# Editing a nanobody against a UPF0033 domain-containing protein

The target, a UPF0033 domain-containing protein from Comamonadaceae: MSGPNHNQRETPANQATPELDARGLGSPLPVLRAHRAMRELLPGEQLRVLTSHPQTVTEFQLLAKHVPGCELLSQEEREGSFVHLLLRRR

The starting nanobody, numbered sequentially along its chain: QVQLQESGGGLVQPGGSLRLSCAASGDVSSIDYVGWYRQSPGKQRELVATIIFGLGGIHVYSVKGRFTISRENAKNAWYLQMNSLKPEDTGVYYCHAVLQSYDQSWGQGTQVTVSS

Computed backbone of the complex, before any changes:
């Protein structure tokens, strides 16, 4: 039975999506924490960020627009929280 | 510790311009993020413009296309240029800094009133 070991577990496709819980943090801390965390990802890896404030919807869109190599894949609202999925492209 | 002092607010007619200034003092080398926020009557404080340091350079953004944030190279100061002002831009404008420690500093706020 072949496993994923040919490409090492450090390969992004073989790891669970890291999650950054920024709920309860006020602006701009969720974006800053996410921005710093993105620098530690490998290309192709994603980051899921949890936030509490609706203003973070716009703030994460701005992060992705202005930070090279950062893409915003999705945003969704769940029970008063917001979930932002970011991708490090290159 | 970082202290912030805003200036440049005031009363202006619709269509006019204002330039807000924020001067920082204290442990300014630890500043990681600077920005401008505003709070309009009956609304939550909202981001207007920001500069993020430390990510391969300086990244500048403004939420309002009529507003531009800039930084003075040799000083610990940043500015908000507000053009084509509308009554909806009325509010208290705050400069804001976040340190590498994640501690935050806010200015006292400067009132901008856009009214004919």
């Amino acid at each position: 039975m072949s496993g994923p070991n040919h490409n090492q577990r450090e390969t992004p496709a073989n790891q669970a999506t890291p999650e950054l819980d920024a709920r309860g943090l006020g602006s701009p801390l969720p974006v800053l924490r996410a921005h710093r965390a993105m620098r530690e990802l490998l290309p192709g890896e994603q980051l899921r960020v949890l936030t509490s404030h609706p203003q973070t919807v716009t703030e994460f869109q701005l992060l992705a627009k202005h930070v090279p190599g950062c893409e915003l894949l999705s945003q969704e609202e769940r029970e008063g929280s917001f979930v932002h999925l970011l991708l490090r492209r290159r | 510790q970082v202290q912030l002092q805003e200036s440049g607010g005031g009363l202006v007619q619709p269509g006019g311009s204002l330039r807000l200034s924020c001067a920082a003092s204290g442990d300014v080398s630890s500043i990681d993020y600077v920005g401008w926020y505003r709070q309009s009557p009956g609304k939550q404080r909202e981001l207007v413009a920001t500069i993020i340091f430390g990510l391969g350079g300086i990244h500048v953004y403004s939420v309002k296309g009529r507003f531009t944030i800039s930084r003075e190279n040799a000083k610990n100061a940043w500015y908000l240029q507000m053009n084509s002002l509308k009554p909806e831009d009325t509010g208290v404008y705050y400069c804001h800094a976040v340190l590498q420690s994640y501690d935050q500093s806010w200015g006292q706020g400067t009132q901008v009133t856009v009214s004919s």

Every structure and outcome here is a computed prediction, with no measurement behind it.

## Round 1

What does p.Tyr102Arg + p.Gln104Phe do to the binder's CDR3? Tyr102 lies against target Leu29, Arg33 and Arg36, hydrogen-bonding to Arg36, while Gln104 grazes target Gly26 through Leu29. The pair ranks worse than the starting design, which remains the reference. No reliable pose emerges, and either edit could be responsible.

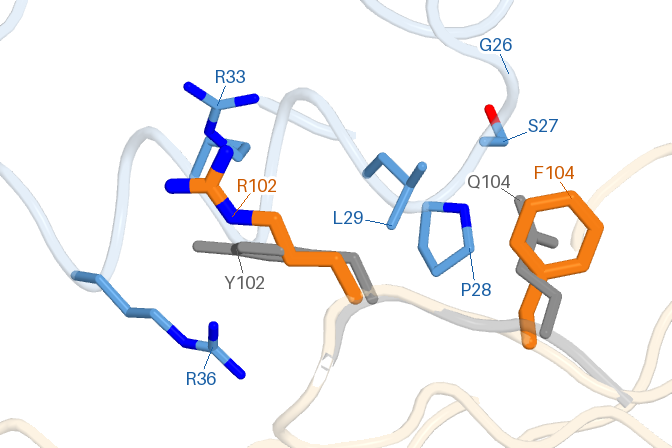
p.Tyr102Arg + p.Gln104Phe overlaid on the earlier pose near target Leu29, Arg33 and Arg36, with old side chains gray, new ones orange and target residues blue. In every panel, a dashed line is a polar contact in that particular model; the text counts only contacts that most of the models share.

## Round 2

And p.Tyr102Arg alone, replacing the ring beside the target's arginines? It also underperforms in silico, with an uncertain pose. This edit suffices for a setback, probably because it removes tyrosine's contacts and brings like charges together.

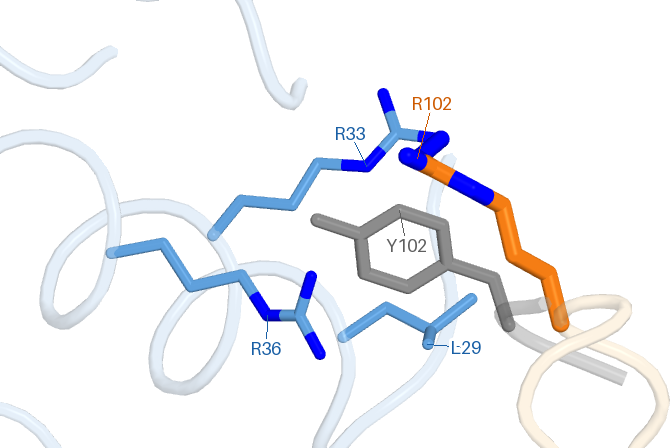
p.Tyr102Arg with target Leu29, Arg33 and Arg36.

## Round 3

How does p.Tyr33Ile + p.His96Ile fare? Both binder rings rest on target Pro28, and Tyr33 also meets target Leu32. The predicted effect is negative, and the binder cannot be placed reliably. Flat rings may cover proline better than branched chains, though the edits are not separated.

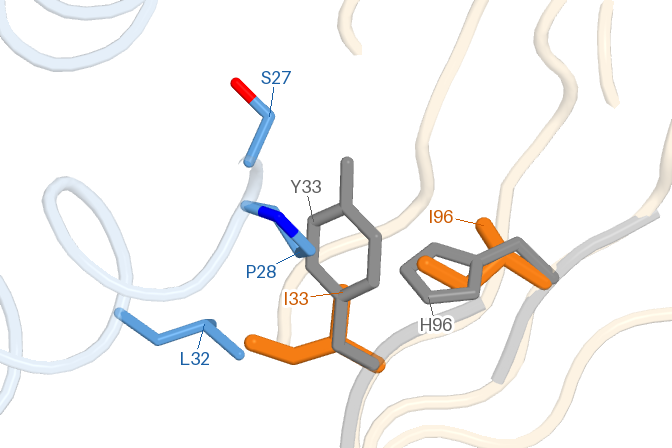
p.Tyr33Ile + p.His96Ile overlaid on the earlier pose near target Pro28 and Leu32.

## Round 4

What about p.Tyr33Phe + p.Ile52Leu? Tyr33 in CDR1 covers target Pro28 and Leu32, and Ile52 in CDR2 brushes target Leu32 and His35. This design ranks better and becomes the reference.

Phe33 preserves the ring's contacts, Leu52 additionally grazes target Leu63 and Val67, and the backbone of binder Arg45 gains a hydrogen bond to target Gln55. Both edits plausibly suit this largely nonpolar surface, but neither can claim the credit alone.

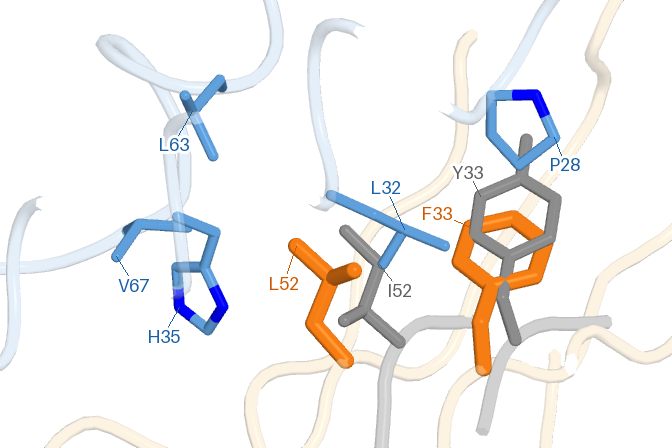
p.Tyr33Phe + p.Ile52Leu with target Pro28, Leu32, His35, Leu63 and Val67.

## Round 5

What follows from p.Phe33Tyr + p.Leu55Gln? Binder Phe33 sits on target Pro28 and Leu32, and binder Leu55 on target His35, Arg39 and Val67. The ranking is about level, so the reference stays.

Tyr33 keeps the same partners, while the new glutamine only skims target His66 and Pro68. Binder Arg45 loses its hydrogen bond, and binder Tyr61 leaves target His66. These losses apparently cost little, or something offsets them.

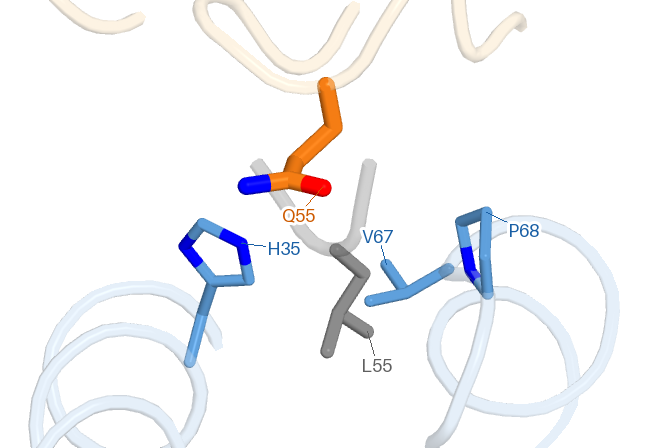
p.Leu55Gln near target His35, Val67 and Pro68, with the old binder overlaid on the new pose.

## Round 6

What does p.Tyr102Leu do where tyrosine meets target Leu29, Arg33 and Arg36? The variant is expected to be a weaker binder, and its pose is unresolved. Leucine offers neither a ring nor a side-chain hydrogen bond, suggesting that hydrophobicity alone is insufficient.

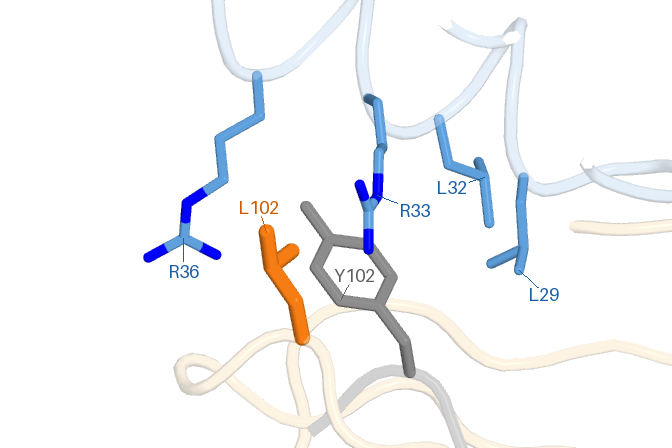
p.Tyr102Leu with target Leu29, Leu32, Arg33 and Arg36.

## Round 7

Does p.Gly56Asp matter, given that this CDR2 glycine has no consistent contact with the target? The variant outperforms the reference in silico and replaces it. Asp56 finds no lasting partner either, so contacts do not explain the gain. Its negative charge may complement the target's arginine-rich helix.

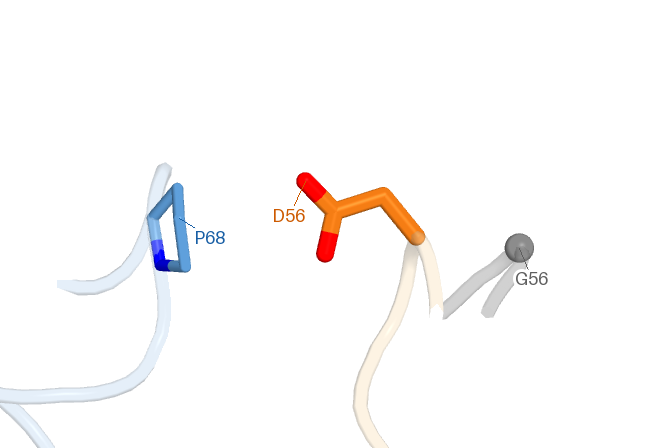
p.Gly56Asp near target Pro68.

## Round 8

What happens with p.Gly54Ile, at a CDR2 glycine that just reaches target His35? It ranks far worse and yields no trustworthy pose. Isoleucine may crowd the target, or forbid a backbone shape that glycine allows.

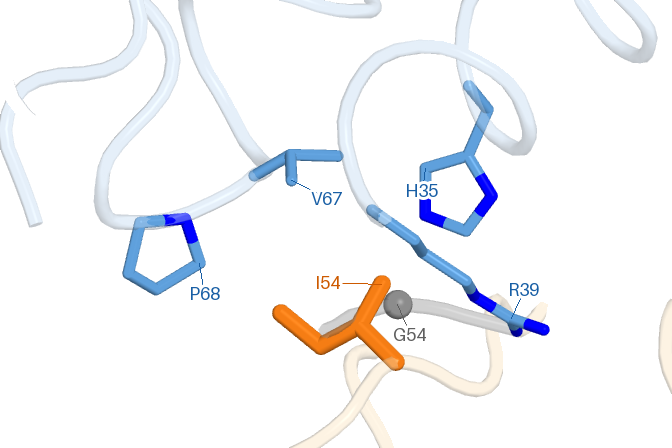
p.Gly54Ile with target His35, Arg39, Val67 and Pro68.

## Round 9

How does a different ring, p.Tyr102His, compare with the tyrosine against target Leu29, Arg33 and Arg36? The predicted effect is strongly negative, and the placement is uncertain. Histidine can form hydrogen bonds, but may be too short to reproduce tyrosine's.

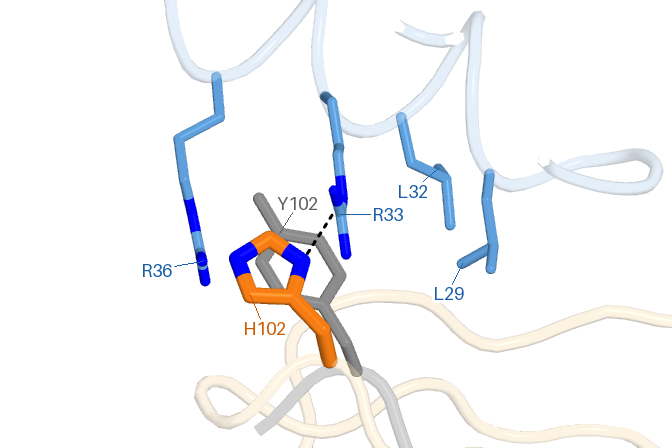
p.Tyr102His with target Leu29, Leu32, Arg33 and Arg36.

## Round 10

What comes of p.Leu55Pro, now that binder Leu55 only lightly touches target His35 and Arg39? The design is expected to be a much stronger binder and becomes the reference.

Pro55 settles against target Arg39, and its neighbor Asp56 gains a hydrogen bond to target His35. Proline restricts the backbone, so it may hold CDR2 in a shape that presents the aspartate.

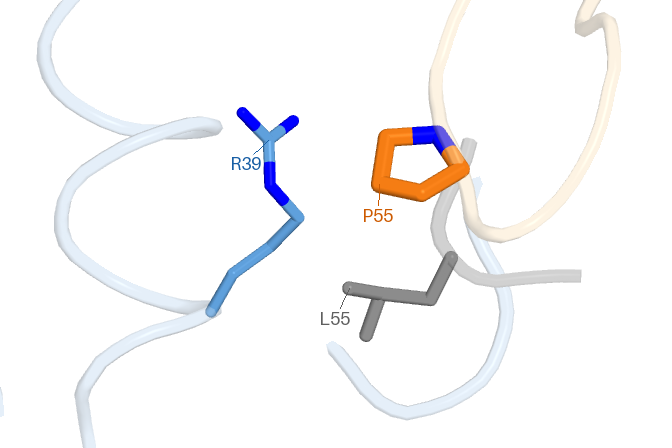
p.Leu55Pro beside target Arg39, with the old binder overlaid on the new pose.

## Round 11

What does p.Phe33Val change at the ring covering target Pro28 and Leu32? It underperforms badly in silico. Val33 reaches only Leu32, and the pose shifts. Binder Phe53 picks up target Val31, His35 and Leu63, but framework Tyr37 and Leu47 lose target Ser27 and Glu59, respectively. A ring over Pro28 seems to help seat the whole binder.

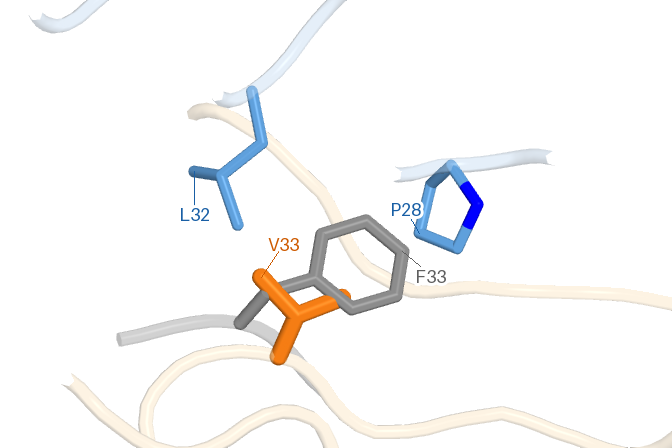
p.Phe33Val with target Pro28 and Leu32.

## Round 12

What about p.Asp56Asn, at the aspartate hydrogen-bonded to target His35? It ranks far worse. Asn56 holds no consistent contact, and binder Gln104 loses target Leu29. Since the two side chains are similar in size, the charged carboxylate is probably what counts.

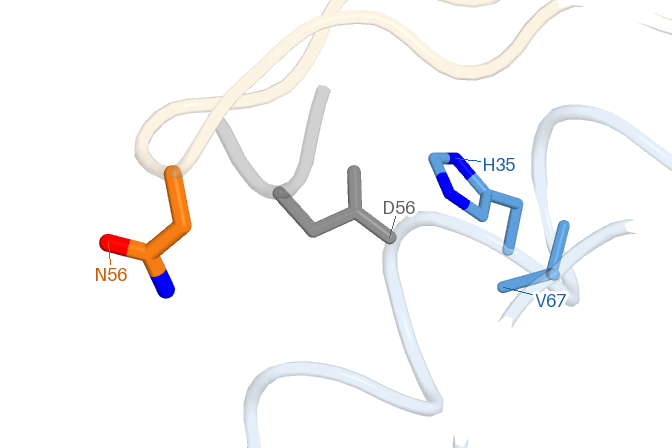
p.Asp56Asn with target His35 and Val67.

## Round 13

How does p.Tyr102Trp fare on tyrosine's patch of target Leu29, Arg33 and Arg36? The variant is expected to be a much weaker binder.

Trp102 keeps those partners and adds target Leu32, but loses the hydrogen bond. Binder Tyr37 also loses its bond to target Ser27, while binder Leu47 and Leu52 leave target Glu59 and His35. The larger ring may disturb the wider fit.

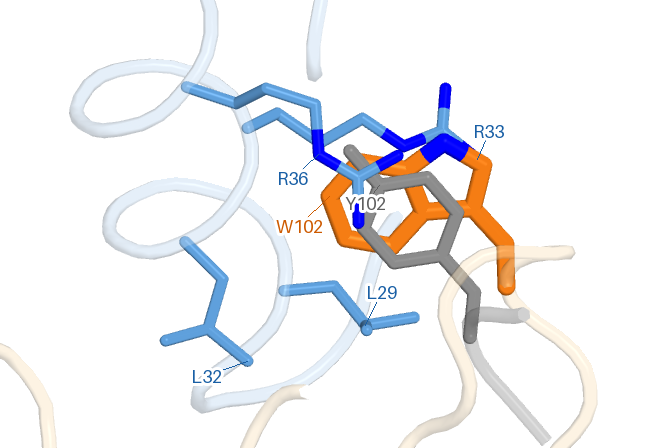
p.Tyr102Trp with target Leu29, Leu32, Arg33 and Arg36.

## Round 14

And p.Tyr102Phe, which removes just the hydroxyl from the residue bonded to target Arg36? The predicted effect is heavily negative. Phe102 contacts target Leu32, Arg33 and Arg36, but Leu29 and the hydrogen bond are lost, and binder Val63 leaves target Leu62. The hydroxyl apparently helps fix the ring in place.

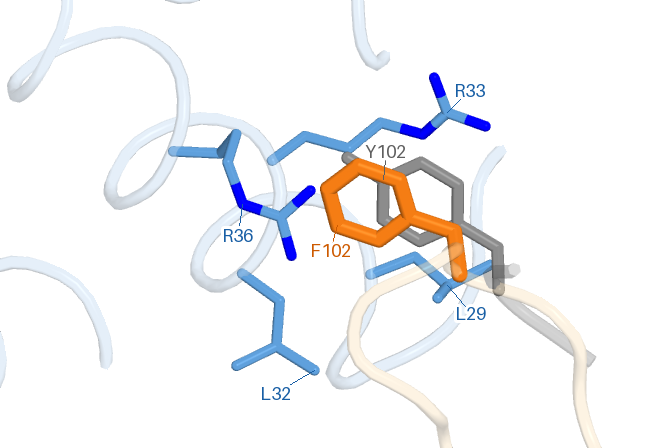
p.Tyr102Phe with target Leu29, Leu32, Arg33 and Arg36.

## Round 15

Does p.Tyr102Leu behave differently with CDR2 remodeled and tyrosine still against target Leu29, Arg33 and Arg36? It ranks far worse than the current reference, again without a dependable pose. The gains in CDR2 seem unable to compensate for losing this tyrosine.

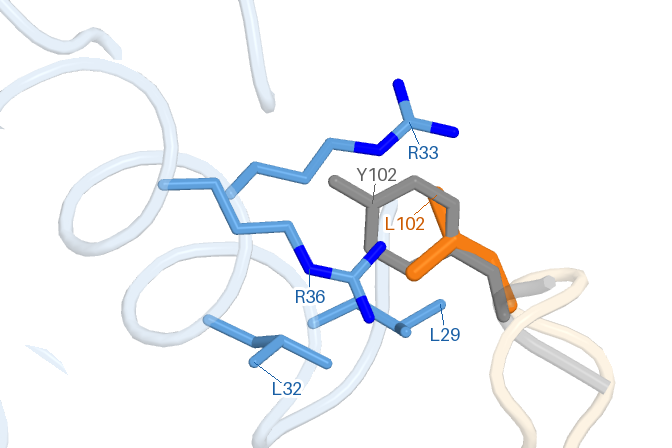
p.Tyr102Leu with target Leu29, Leu32, Arg33 and Arg36.

## Round 16

What does p.Ile31Leu + p.Phe53Tyr do, at CDR1 and CDR2 positions with no regular target partner? The pair outperforms the reference in silico and takes its place. Neither new residue engages the target consistently, so the contacts offer no explanation. Either edit might influence loop shape.

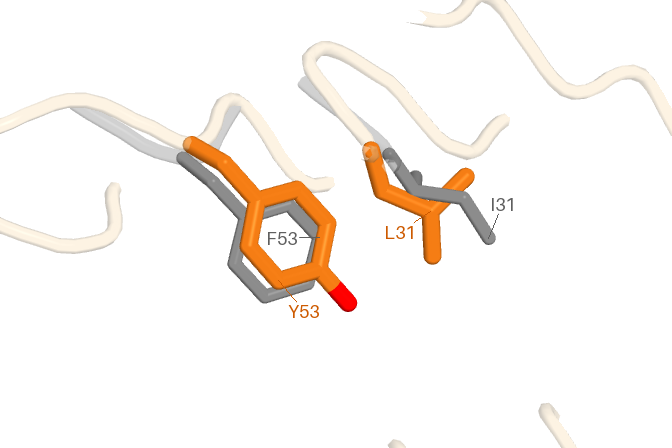
p.Ile31Leu + p.Phe53Tyr, with no target residue near enough to draw.

## Round 17

What happens when p.Asp32Glu + p.Asp103Glu lengthens two acidic side chains? Binder Asp32 forms a salt bridge with target Arg36, while Asp103 has no stable contact. The predicted effect is about neutral, and the reference stays. Glu32 retains the bridge and adds contact with target Leu32, while Glu103 remains unengaged.

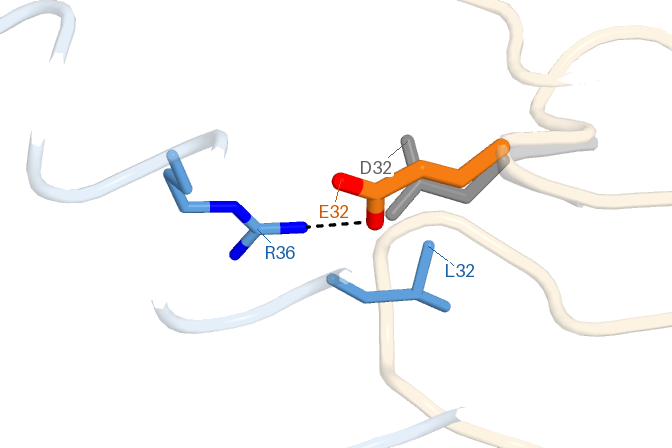
p.Asp32Glu with target Leu32 and Arg36.

## Round 18

And p.Asp32Glu alone, at that salt bridge to target Arg36? It ranks about the same and is not kept. Glu32 again holds the bridge and touches target Leu32, suggesting that either length can deliver the charge.

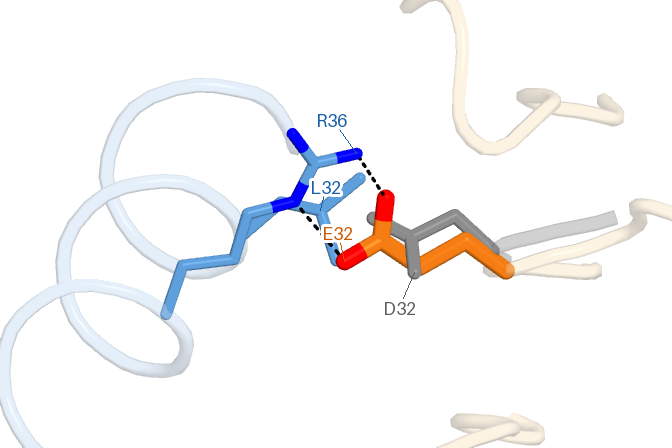
p.Asp32Glu with target Leu32 and Arg36.

## Round 19

What does p.Leu99Gly do at a CDR3 residue with no persistent target contact? Performance in silico is essentially unchanged, and the reference stays. Gly99 is equally unengaged, so this side chain probably contributes little.

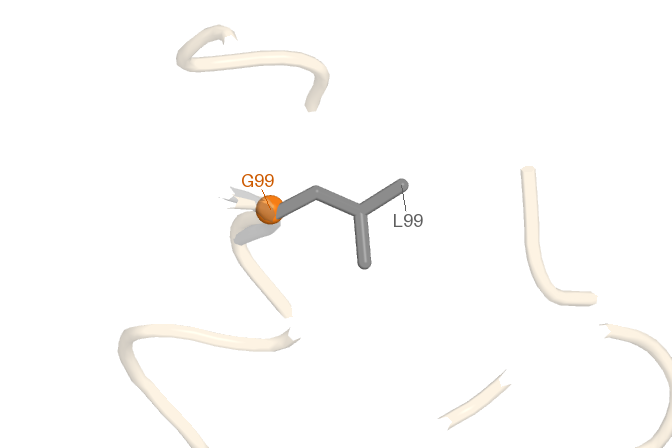
p.Leu99Gly, with no target residue near enough to draw.

## What the predictions favor

The best design comes from round 16 and carries p.Ile31Leu + p.Tyr33Phe + p.Ile52Leu + p.Phe53Tyr + p.Leu55Pro + p.Gly56Asp. It ranks far better than the start, and its interface is modeled with confidence.

Its sequence: QVQLQESGGGLVQPGGSLRLSCAASGDVSSLDFVGWYRQSPGKQRELVATILYGPDGIHVYSVKGRFTISRENAKNAWYLQMNSLKPEDTGVYYCHAVLQSYDQSWGQGTQVTVSS

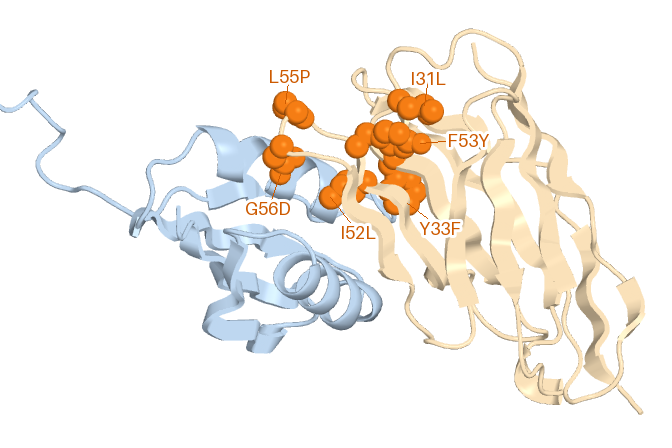
The whole final complex, with the target pale blue, the binder pale orange and side chains that differ from the start as orange spheres.

Along the target's Leu29–Arg39 helix, the predictions favor tyrosine at binder position 102, lying against Leu29 and the arginines and hydrogen-bonding to Arg36. An acid at binder position 32, aspartate or glutamate, pairs with that same arginine. Target Pro28 and Leu32 favor an aromatic ring at binder position 33, accompanied by binder His96 and Val98.

In CDR2, the favored arrangement is Gly54, then Pro55 against target Arg39, then Asp56 bonded to target His35, which binder Leu52 also touches. Framework Tyr37, Arg45, Leu47 and Tyr61 extend the interface to target Ser27, Gln55, Glu59 and Leu62, respectively, although no round edits them.

In the binder, the predictions argue against replacing Tyr102, even with another ring, and against a small branched residue at 33, bulk at 54 or an uncharged side chain at 56.